The target was a (2Fe-2S)-binding protein from Alphaproteobacteria.

Target sequence: MSHTVVVQPSGISFEADSGETVMAAARRAGIKWPTVCGGHGECAVCFVELVDDDGLQPLTNPEKTVLGRSTNRPRHGGVLRMACQLRVDHDLEVWRIGIRPPKV

Starting binder sequence: PEDWDELIEIILEDVDDPEEALQMFRGAVDYAKRRREFREEARRLGRVIRRKMGRKMSGEQRKELERLMKELQ

Computed backbone of the complex, before any changes:
């Protein structure tokens, strides 16, 4: 079973298998996702914001640690998650600048 | 060179708001403080942000940029 992740404000979308992280699904679709830790849950560079946070999986332990010490704040009134940690189990809309379509 | 080079390209090509650049830089500095082998890459990222966006930054944003740069020393 797959779900759609839409990235705003760009409007780029991609499919994620149930249980796949946002970052893993983006990479499988050929999308470069900003990170400096390679998606290992050690940095907050990959963050996304979700305005509709109903039904989200709980924060992972890496998210509790890394986001807990971050001074970044949501800009759209939502919640911050790490794309390398957030597992997709329903259609998601996430806010993140710097996401580009895959090259042809 | 990989992830850091890609982040620099994103900053140069897609990021015009200094606050969004600083959000990413804070995360990168936090990581480089814990992984000292990446301090030079983090410094390079900070120099790119300064060069591209320094004129557009508020006084508070400039202070934040320079504080983060000092943490890498």
């Amino acid at each position: 079973m797959s779900h759609t992740v839409v990235v705003q404000p760009s409007g780029i979308s991609f499919e994620a298998d149930s249980g796949e992280t946002v970052m893993a699904a983006a990479r499988r679709a050929g999308i470069k996702w900003p990170t400096v830790c390679g998606g290992h849950g050690e940095c907050a560079v990959c963050f996304v914001e979700l305005v509709d946070d109903d039904g989200l999986q709980p924060l992972t332990n890496p998210e509790k640690t890394v986001l807990g010490r971050s001074t970044n704040r949501p800009r759209h009134g939502g919640v911050l998650r790490m794309a390398c940690q957030l597992r997709v189990d329903h259609d998601l809309e996430v806010w993140r600048i710097g996401i580009r379509p895959p090259k042809v | 060179p990989e992830d850091w080079d890609e982040l620099i390209e994103i900053i140069l090509e897609d990021v015009d708001d200094p606050e969004e650049a600083l959000q990413m830089f804070r995360g990168a500095v936090d990581y480089a403080k814990r992984r000292r082998e990446f301090r030079e890459e983090a410094r390079r990222l900070g120099r790119v942000i300064r060069r591209k966006m320094g004129r557009k930054m508020s006084g508070e944003q400039r202070k934040e940029l320079e504080r983060l740069m000092k943490e890498l020393q």

All structures and outcomes described here were computed, and none was confirmed by experiment.

## Mutant 1: positions 6 and 13

Two replacements were made in the binder's first helix, glutamate 6 to glycine and glutamate 13 to asparagine. Glu6 had rested against the target's Lys32, and Glu13 had formed a salt bridge with its Arg100. The calculation disfavored the pair, so the starting design remained the incumbent, the best design so far. Neither new residue held a steady contact, and the binder's Asp3 lost its hold on the target's Thr35 and Gly38. Glycine may have loosened the helix, but the two effects could not be separated.

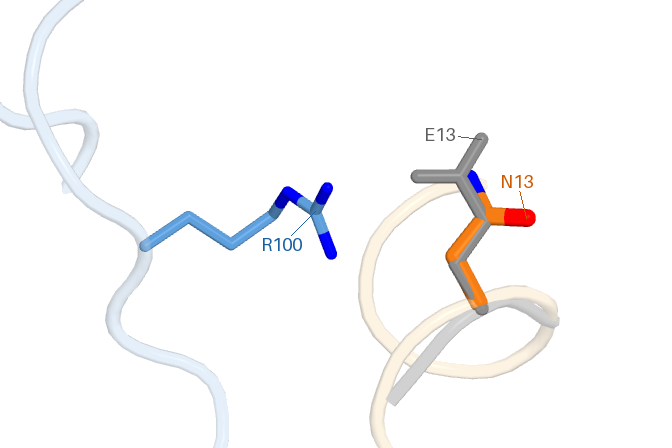
Glutamate 13 to asparagine near the target's Arg100, with the old side chain in gray, the new one in orange and target residues in blue. Only one of the repeated predictions is pictured each time, with dashes for its possible hydrogen bonds; the discussion ignores those that don't recur across predictions.

## Mutant 2: position 34

The binder's arginine 34, which lay against the target's Arg69 despite their like charges, was changed to lysine. The modelled interaction got weaker, and the incumbent stayed. Lysine kept a positive charge near Arg69 but no longer lay against it, perhaps retaining the repulsion without the compensating contact.

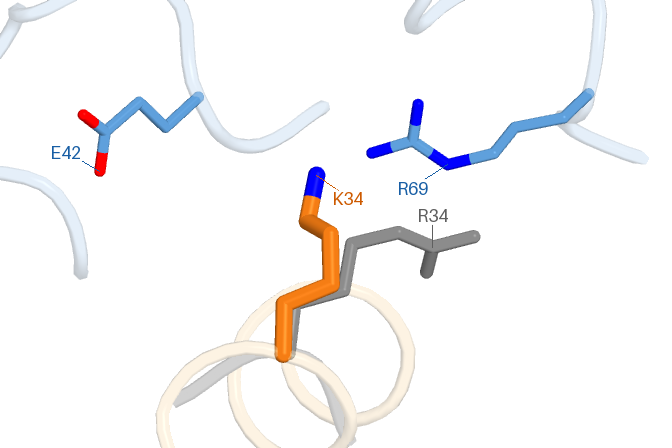
Arginine 34 to lysine, with the target's Glu42 and Arg69.

## Mutant 3: position 24

In the binder's second helix, methionine 24 was changed to isoleucine. The methionine had leaned on the target's Arg96. This mutant was strongly favored by the calculation and became the incumbent. Ile24 met the target's Phe47 instead, and the binder's Gln23 gained contact with the target's Arg75. A compact, branched hydrocarbon probably suited the aromatic ring better than a long, flexible side chain did.

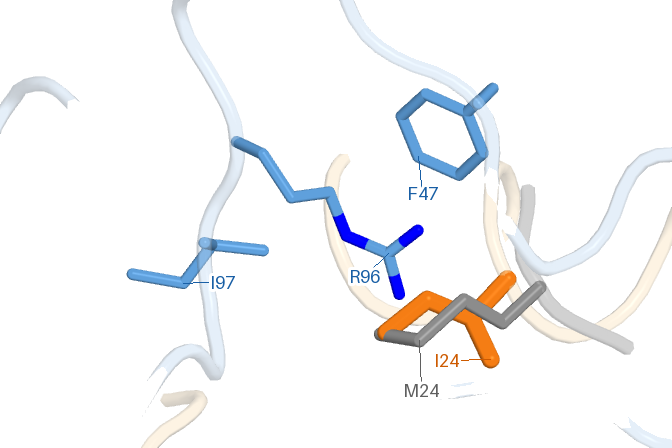
Methionine 24 to isoleucine, with the target's Phe47, Arg96 and Ile97.

## Mutant 4: positions 23 and 26

This mutant combined glutamine 23 to aspartate with arginine 26 to serine. Gln23 had touched the target's Phe47, Asn72 and Arg75 and made hydrogen bonds to Asn72 and the Arg73 backbone. Arg26 had touched the target's Thr71 and hydrogen-bonded to Asn72. Together the replacements were expected to hurt greatly, and both were dropped. Asp23 formed a salt bridge with Arg75 and Ser26 bonded to Thr71, but the Phe47 contact and both bonds to Asn72 disappeared. The shorter side chains probably gave up more than they gained.

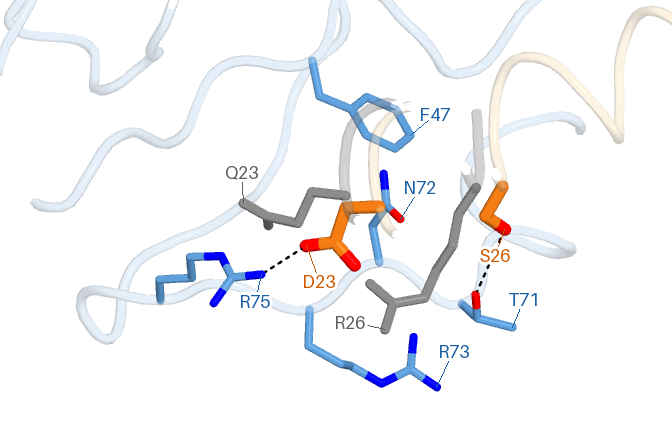
Glutamine 23 to aspartate and arginine 26 to serine, with the target's Phe47, Thr71, Asn72, Arg73 and Arg75.

## Mutant 5: position 27

Glycine 27, in the binder's second helix, only grazed the target's Ala44 and Val45. It was changed to asparagine. The modelled interaction got stronger, making this mutant the incumbent. Asn27 settled against both residues and hydrogen-bonded to the target's Ser70 and the backbone of Ala44. The gain plausibly came from filling space that glycine had left empty.

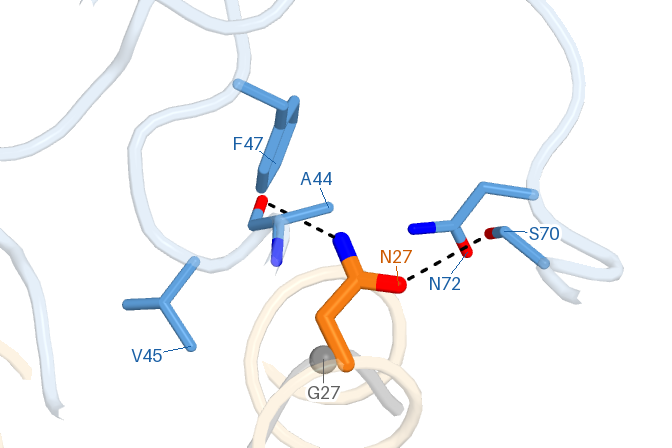
Glycine 27 to asparagine, with the target's Ala44, Val45, Phe47, Ser70 and Asn72.

## Mutant 6: position 10

The replacement was isoleucine 10 to tyrosine, where the binder's first helix met the target's Pro34 and Gly98. The calculation had no real preference, so isoleucine stayed. Tyrosine kept both contacts and added hydrogen bonds to the target's Arg96 and the Ile97 backbone. Such bonds may only have repaid the cost of drawing polar groups out of water.

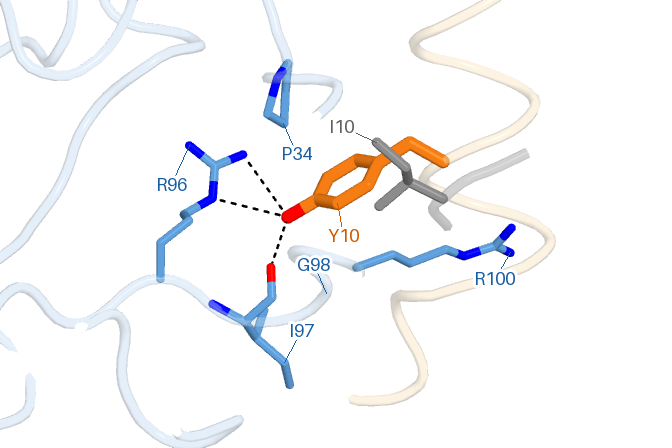
Isoleucine 10 to tyrosine, with the target's Pro34, Arg96, Ile97, Gly98 and Arg100.

## Mutant 7: position 53

Methionine 53, in the binder's third helix and without a lasting target contact, was changed to leucine. The modelled interaction was essentially unchanged, as was the incumbent. Leucine also stayed clear of the target, which probably explained the indifference.

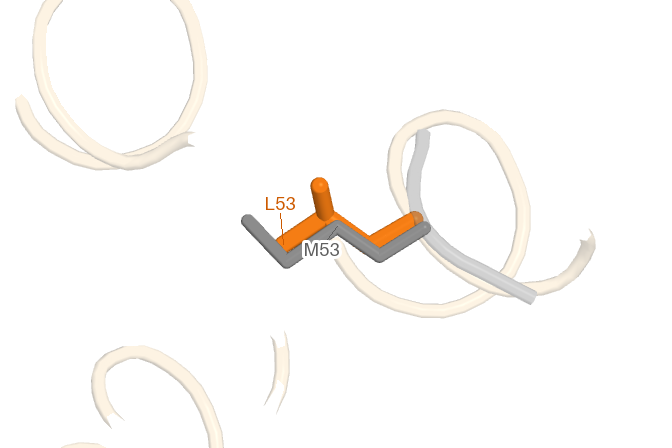
Methionine 53 to leucine, with no target residue near enough to be drawn.

## Mutant 8: position 26

The binder's arginine 26 was changed to glutamine. The arginine had hydrogen-bonded to the target's Asn72. The calculation heavily disfavored this mutant, and it was set aside. Gln26 bonded to the target's Thr71 instead, while the binder's Gln23 lost both its backbone bond to Asn72 and its contact with the target's Phe47. Arginine thus seemed to help hold this whole stretch of helix in place.

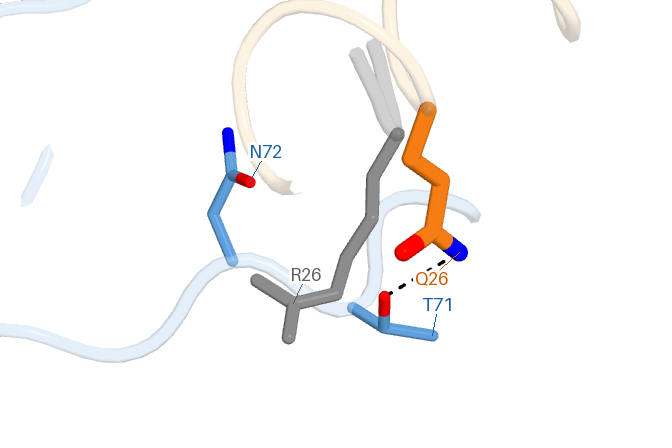
Arginine 26 to glutamine, with the target's Thr71 and Asn72.

## Mutant 9: position 24

Isoleucine 24, the binder residue seated against the target's Phe47, was changed to leucine. The modelled interaction got much weaker, and isoleucine was retained. Leu24 merely brushed the target's Val45, Phe47, Arg96 and Ile97. Because the two side chains are isomers, shape was the likely cause: isoleucine branches next to the backbone, whereas leucine branches one carbon farther out and methionine not at all.

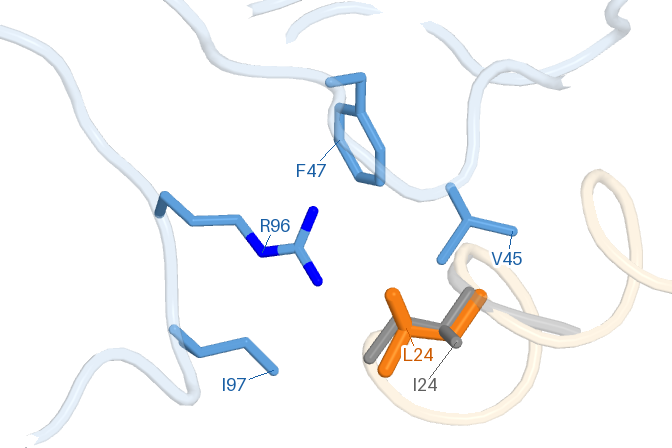
Isoleucine 24 to leucine, with the target's Val45, Phe47, Arg96 and Ile97.

## Mutant 10: position 14

The binder's aspartate 14 was changed to glutamate. It had touched the target's Gly98 and Arg100, forming a salt bridge with the latter. The replacement was expected neither to help nor to hurt and was not kept. Glu14 preserved the contacts without the bridge, while the binder's Glu6 switched from the target's Lys32 to Arg100. The nearby acids appeared able to stand in for one another.

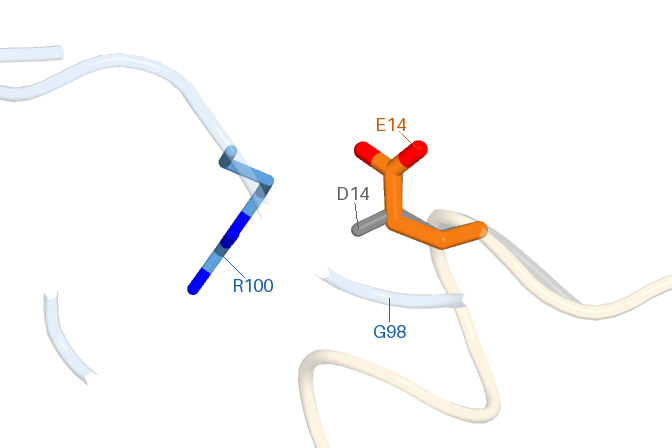
Aspartate 14 to glutamate, with the target's Gly98 and Arg100.

## Mutant 11: position 26

Arginine 26, the binder's hydrogen-bond partner for the target's Asn72, was changed to tyrosine. This was expected to hurt badly, and the incumbent stood. Tyr26 lay against the target's Ser70 and bonded to the backbone of its Arg69. Meanwhile the binder's Gln23 lost its backbone bond to Asn72, and its Asn27 lost the bond to Ser70. As with glutamine, a new bond elsewhere on this loop apparently could not replace the links to Asn72.

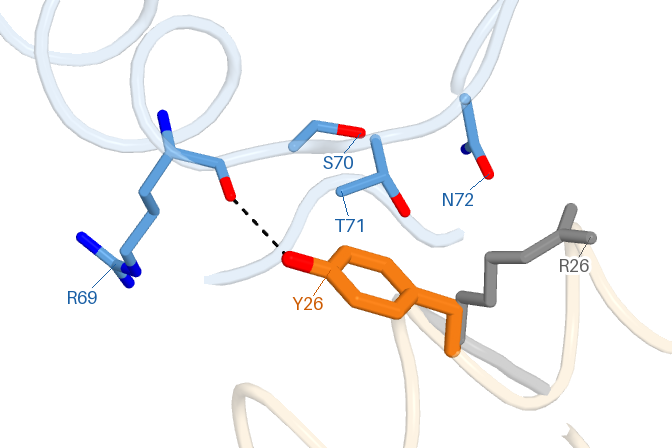
Arginine 26 to tyrosine, with the target's Arg69, Ser70, Thr71 and Asn72.

## Mutant 12: position 13

The replacement was glutamate 13 to tyrosine, at a binder position salt-bridged to the target's Arg100. The modelled interaction stayed about level, and glutamate remained. Tyr13 hardly reached Arg100, so this bridge seemed dispensable, perhaps because other binder acids lay close by.

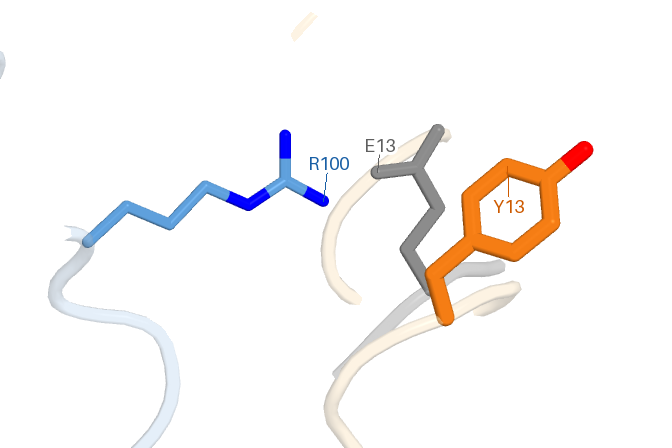
Glutamate 13 to tyrosine, with the target's Arg100.

## Mutant 13: position 17

Aspartate 17, in the loop between the binder's first two helices, was changed to glutamate. It had formed a salt bridge with the target's Arg75. The calculation was indifferent, leaving the incumbent in place. Glu17 found no steady partner, suggesting that the original bridge had contributed little.

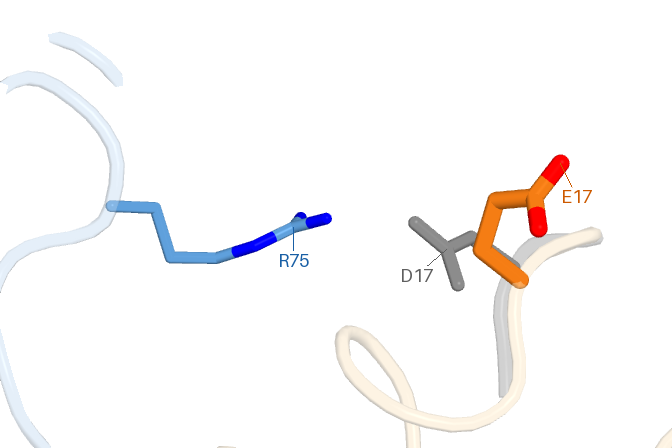
Aspartate 17 to glutamate, with the target's Arg75.

## Mutant 14: positions 23 and 27

Glutamine 23 to methionine was paired with asparagine 27 to leucine. Gln23 had touched the target's Phe47, Asn72 and Arg75, with hydrogen bonds to Asn72 and Arg73. Asn27 had touched the target's Ala44 and Val45, with bonds to Ala44 and Ser70. The calculation favored the pair, and both entered the incumbent. Met23 lost the Arg73 bond but kept the rest, including the backbone bond to Asn72. Leu27 gave up its hydrogen bonds and now covered Phe47 as well as Ala44 and Val45. A larger nonpolar cluster around Phe47 probably outweighed the lost bonds, although neither replacement could be credited alone.

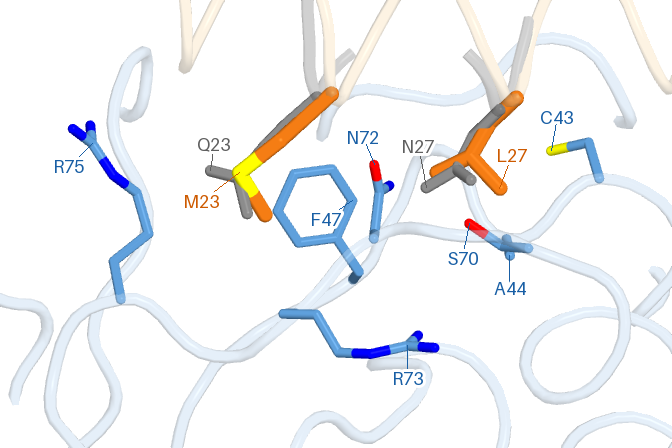
Asparagine 27 to leucine and glutamine 23 to methionine, with target residues including Ala44, Phe47, Ser70, Asn72 and Arg75.

## Mutant 15: position 20

The binder's glutamate 20, which touched the target's Ile97 and formed a salt bridge with its Arg75, was changed to aspartate. Little effect was expected, and the replacement was not adopted. Asp20 kept the bridge and the Ile97 contact, so either acid seemed long enough.

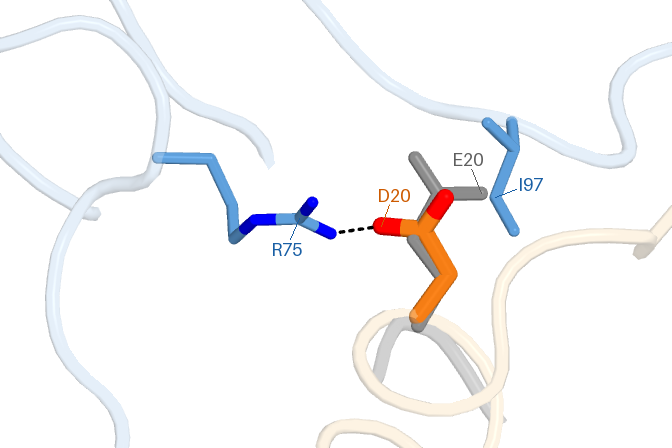
Glutamate 20 to aspartate, with the target's Arg75 and Ile97.

## Mutant 16: position 37

Glutamate 37, a binder loop residue with no stable target contact, was changed to arginine. The modelled interaction hardly moved, and glutamate stayed. Arg37 made no steady contact either, so the charge reversal was probably too remote to matter.

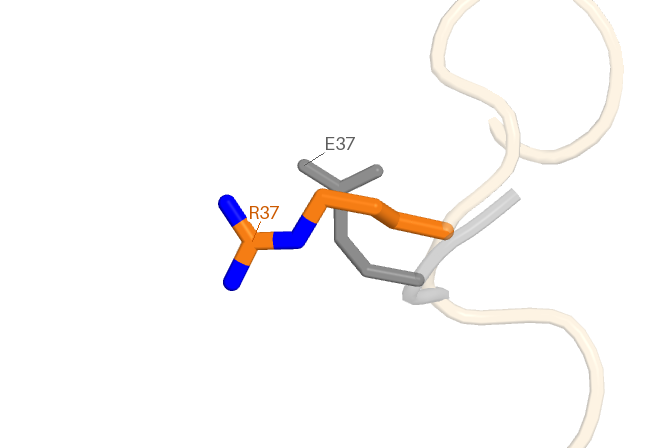
Glutamate 37 to arginine, with no target residue close enough to appear.

## Mutant 17: position 14

The binder's aspartate 14, next to the target's Gly98 and salt-bridged to its Arg100, was changed to asparagine. The calculation rated the mutant about equal to the incumbent, which was kept. Asn14 touched both residues without the bridge, suggesting that charge was optional here.

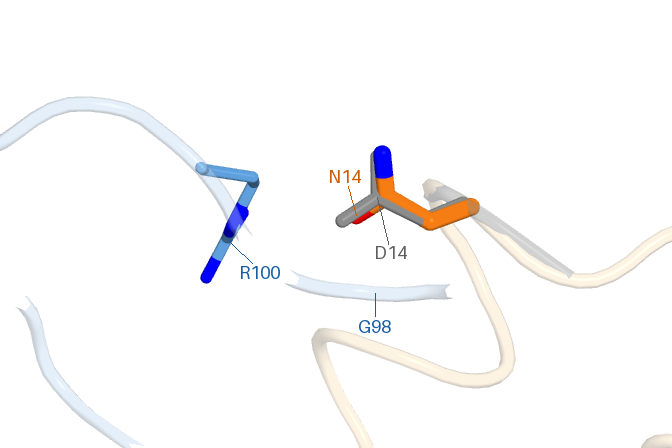
Aspartate 14 to asparagine, with the target's Gly98 and Arg100.

## Mutant 18: positions 27 and 35

The replacements were leucine 27 to isoleucine and arginine 35 to asparagine. Leu27 had covered the target's Ala44, Val45 and Phe47, and Arg35, in a binder loop, had formed a salt bridge with the target's Glu42. The combination was expected to hurt and was discarded. Ile27 touched the same residues as leucine, whereas Asn35 lost touch with the target. The missing bridge was a plausible cause, but a poorer fit of isoleucine could not be excluded.

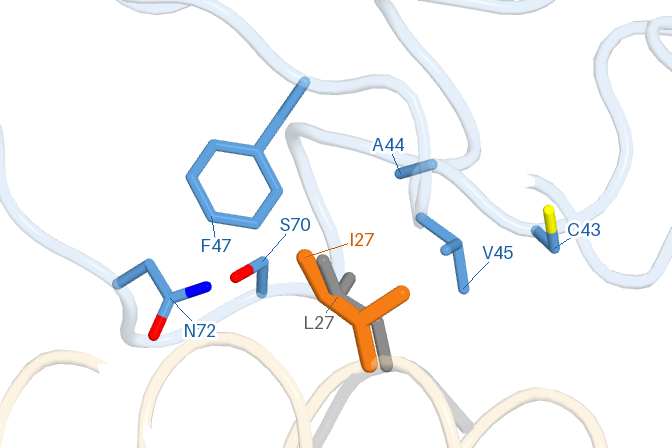
Leucine 27 to isoleucine, with target residues including Ala44, Val45 and Phe47.

## Mutant 19: positions 10 and 14

Isoleucine 10 to phenylalanine was combined with aspartate 14 to asparagine. Ile10 had rested on the target's Pro34 and Gly98, and Asp14 had met Gly98 and bridged to the target's Arg100. The modelled interaction was about as strong as before, and the incumbent stayed. Phe10 kept isoleucine's contacts, while Asn14 touched only Gly98. Both positions again appeared tolerant.

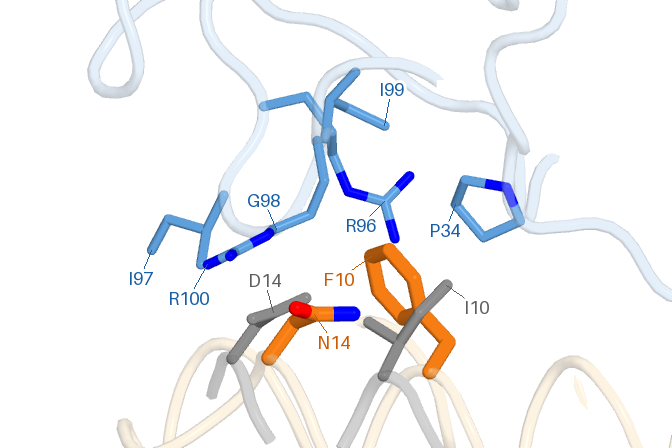
Isoleucine 10 to phenylalanine and aspartate 14 to asparagine, with target residues including Pro34, Gly98 and Arg100.

## The resulting design

Mutant 14 was the best overall. It carried glutamine 23 to methionine, methionine 24 to isoleucine and glycine 27 to leucine, the last by way of asparagine. The calculation strongly favored it over the starting design and placed its interface with confidence.

Final binder sequence: PEDWDELIEIILEDVDDPEEALMIFRLAVDYAKRRREFREEARRLGRVIRRKMGRKMSGEQRKELERLMKELQ

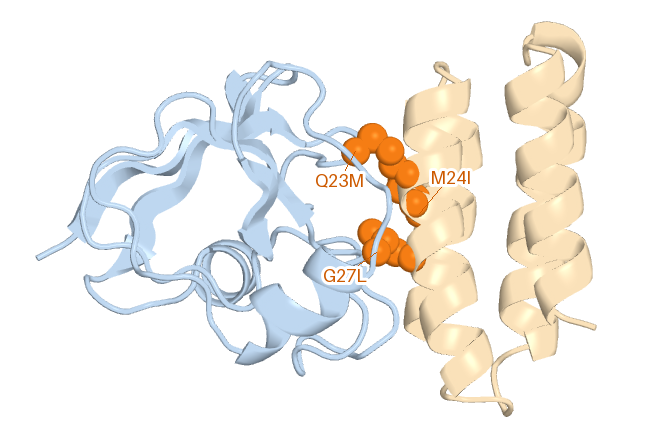
The whole final complex, with the target in pale blue, the binder in pale orange and the side chains that differ from the start as orange spheres.

## What the target wanted

The predictions favored a nonpolar cluster on the binder's second helix, facing the target's Ala44, Val45 and Phe47. Position 24 called for isoleucine, which far outperformed both methionine and leucine. Position 27 benefited from a side chain that filled the gap, and the best combination was Leu27 with Met23. Beside this cluster, the predictions favored the binder's Arg26 and the backbone of its residue 23 bonding to the target's Asn72. Farther along, they preferred arginine to lysine at binder position 34 and, less certainly, supported keeping Arg35 opposite the target's Glu42. The binder's Tyr31 covered the target's Val36, Cys37, Glu42 and Cys43 but was never varied.

The binder's acids facing the target's Arg75 and Arg100 tolerated the single replacements tried, and aromatic rings at position 10 brought no predicted gain. The changes to avoid were those that loosened the fit against Phe47 or broke the bonds to Asn72, even when they offered new hydrogen bonds or salt bridges in return.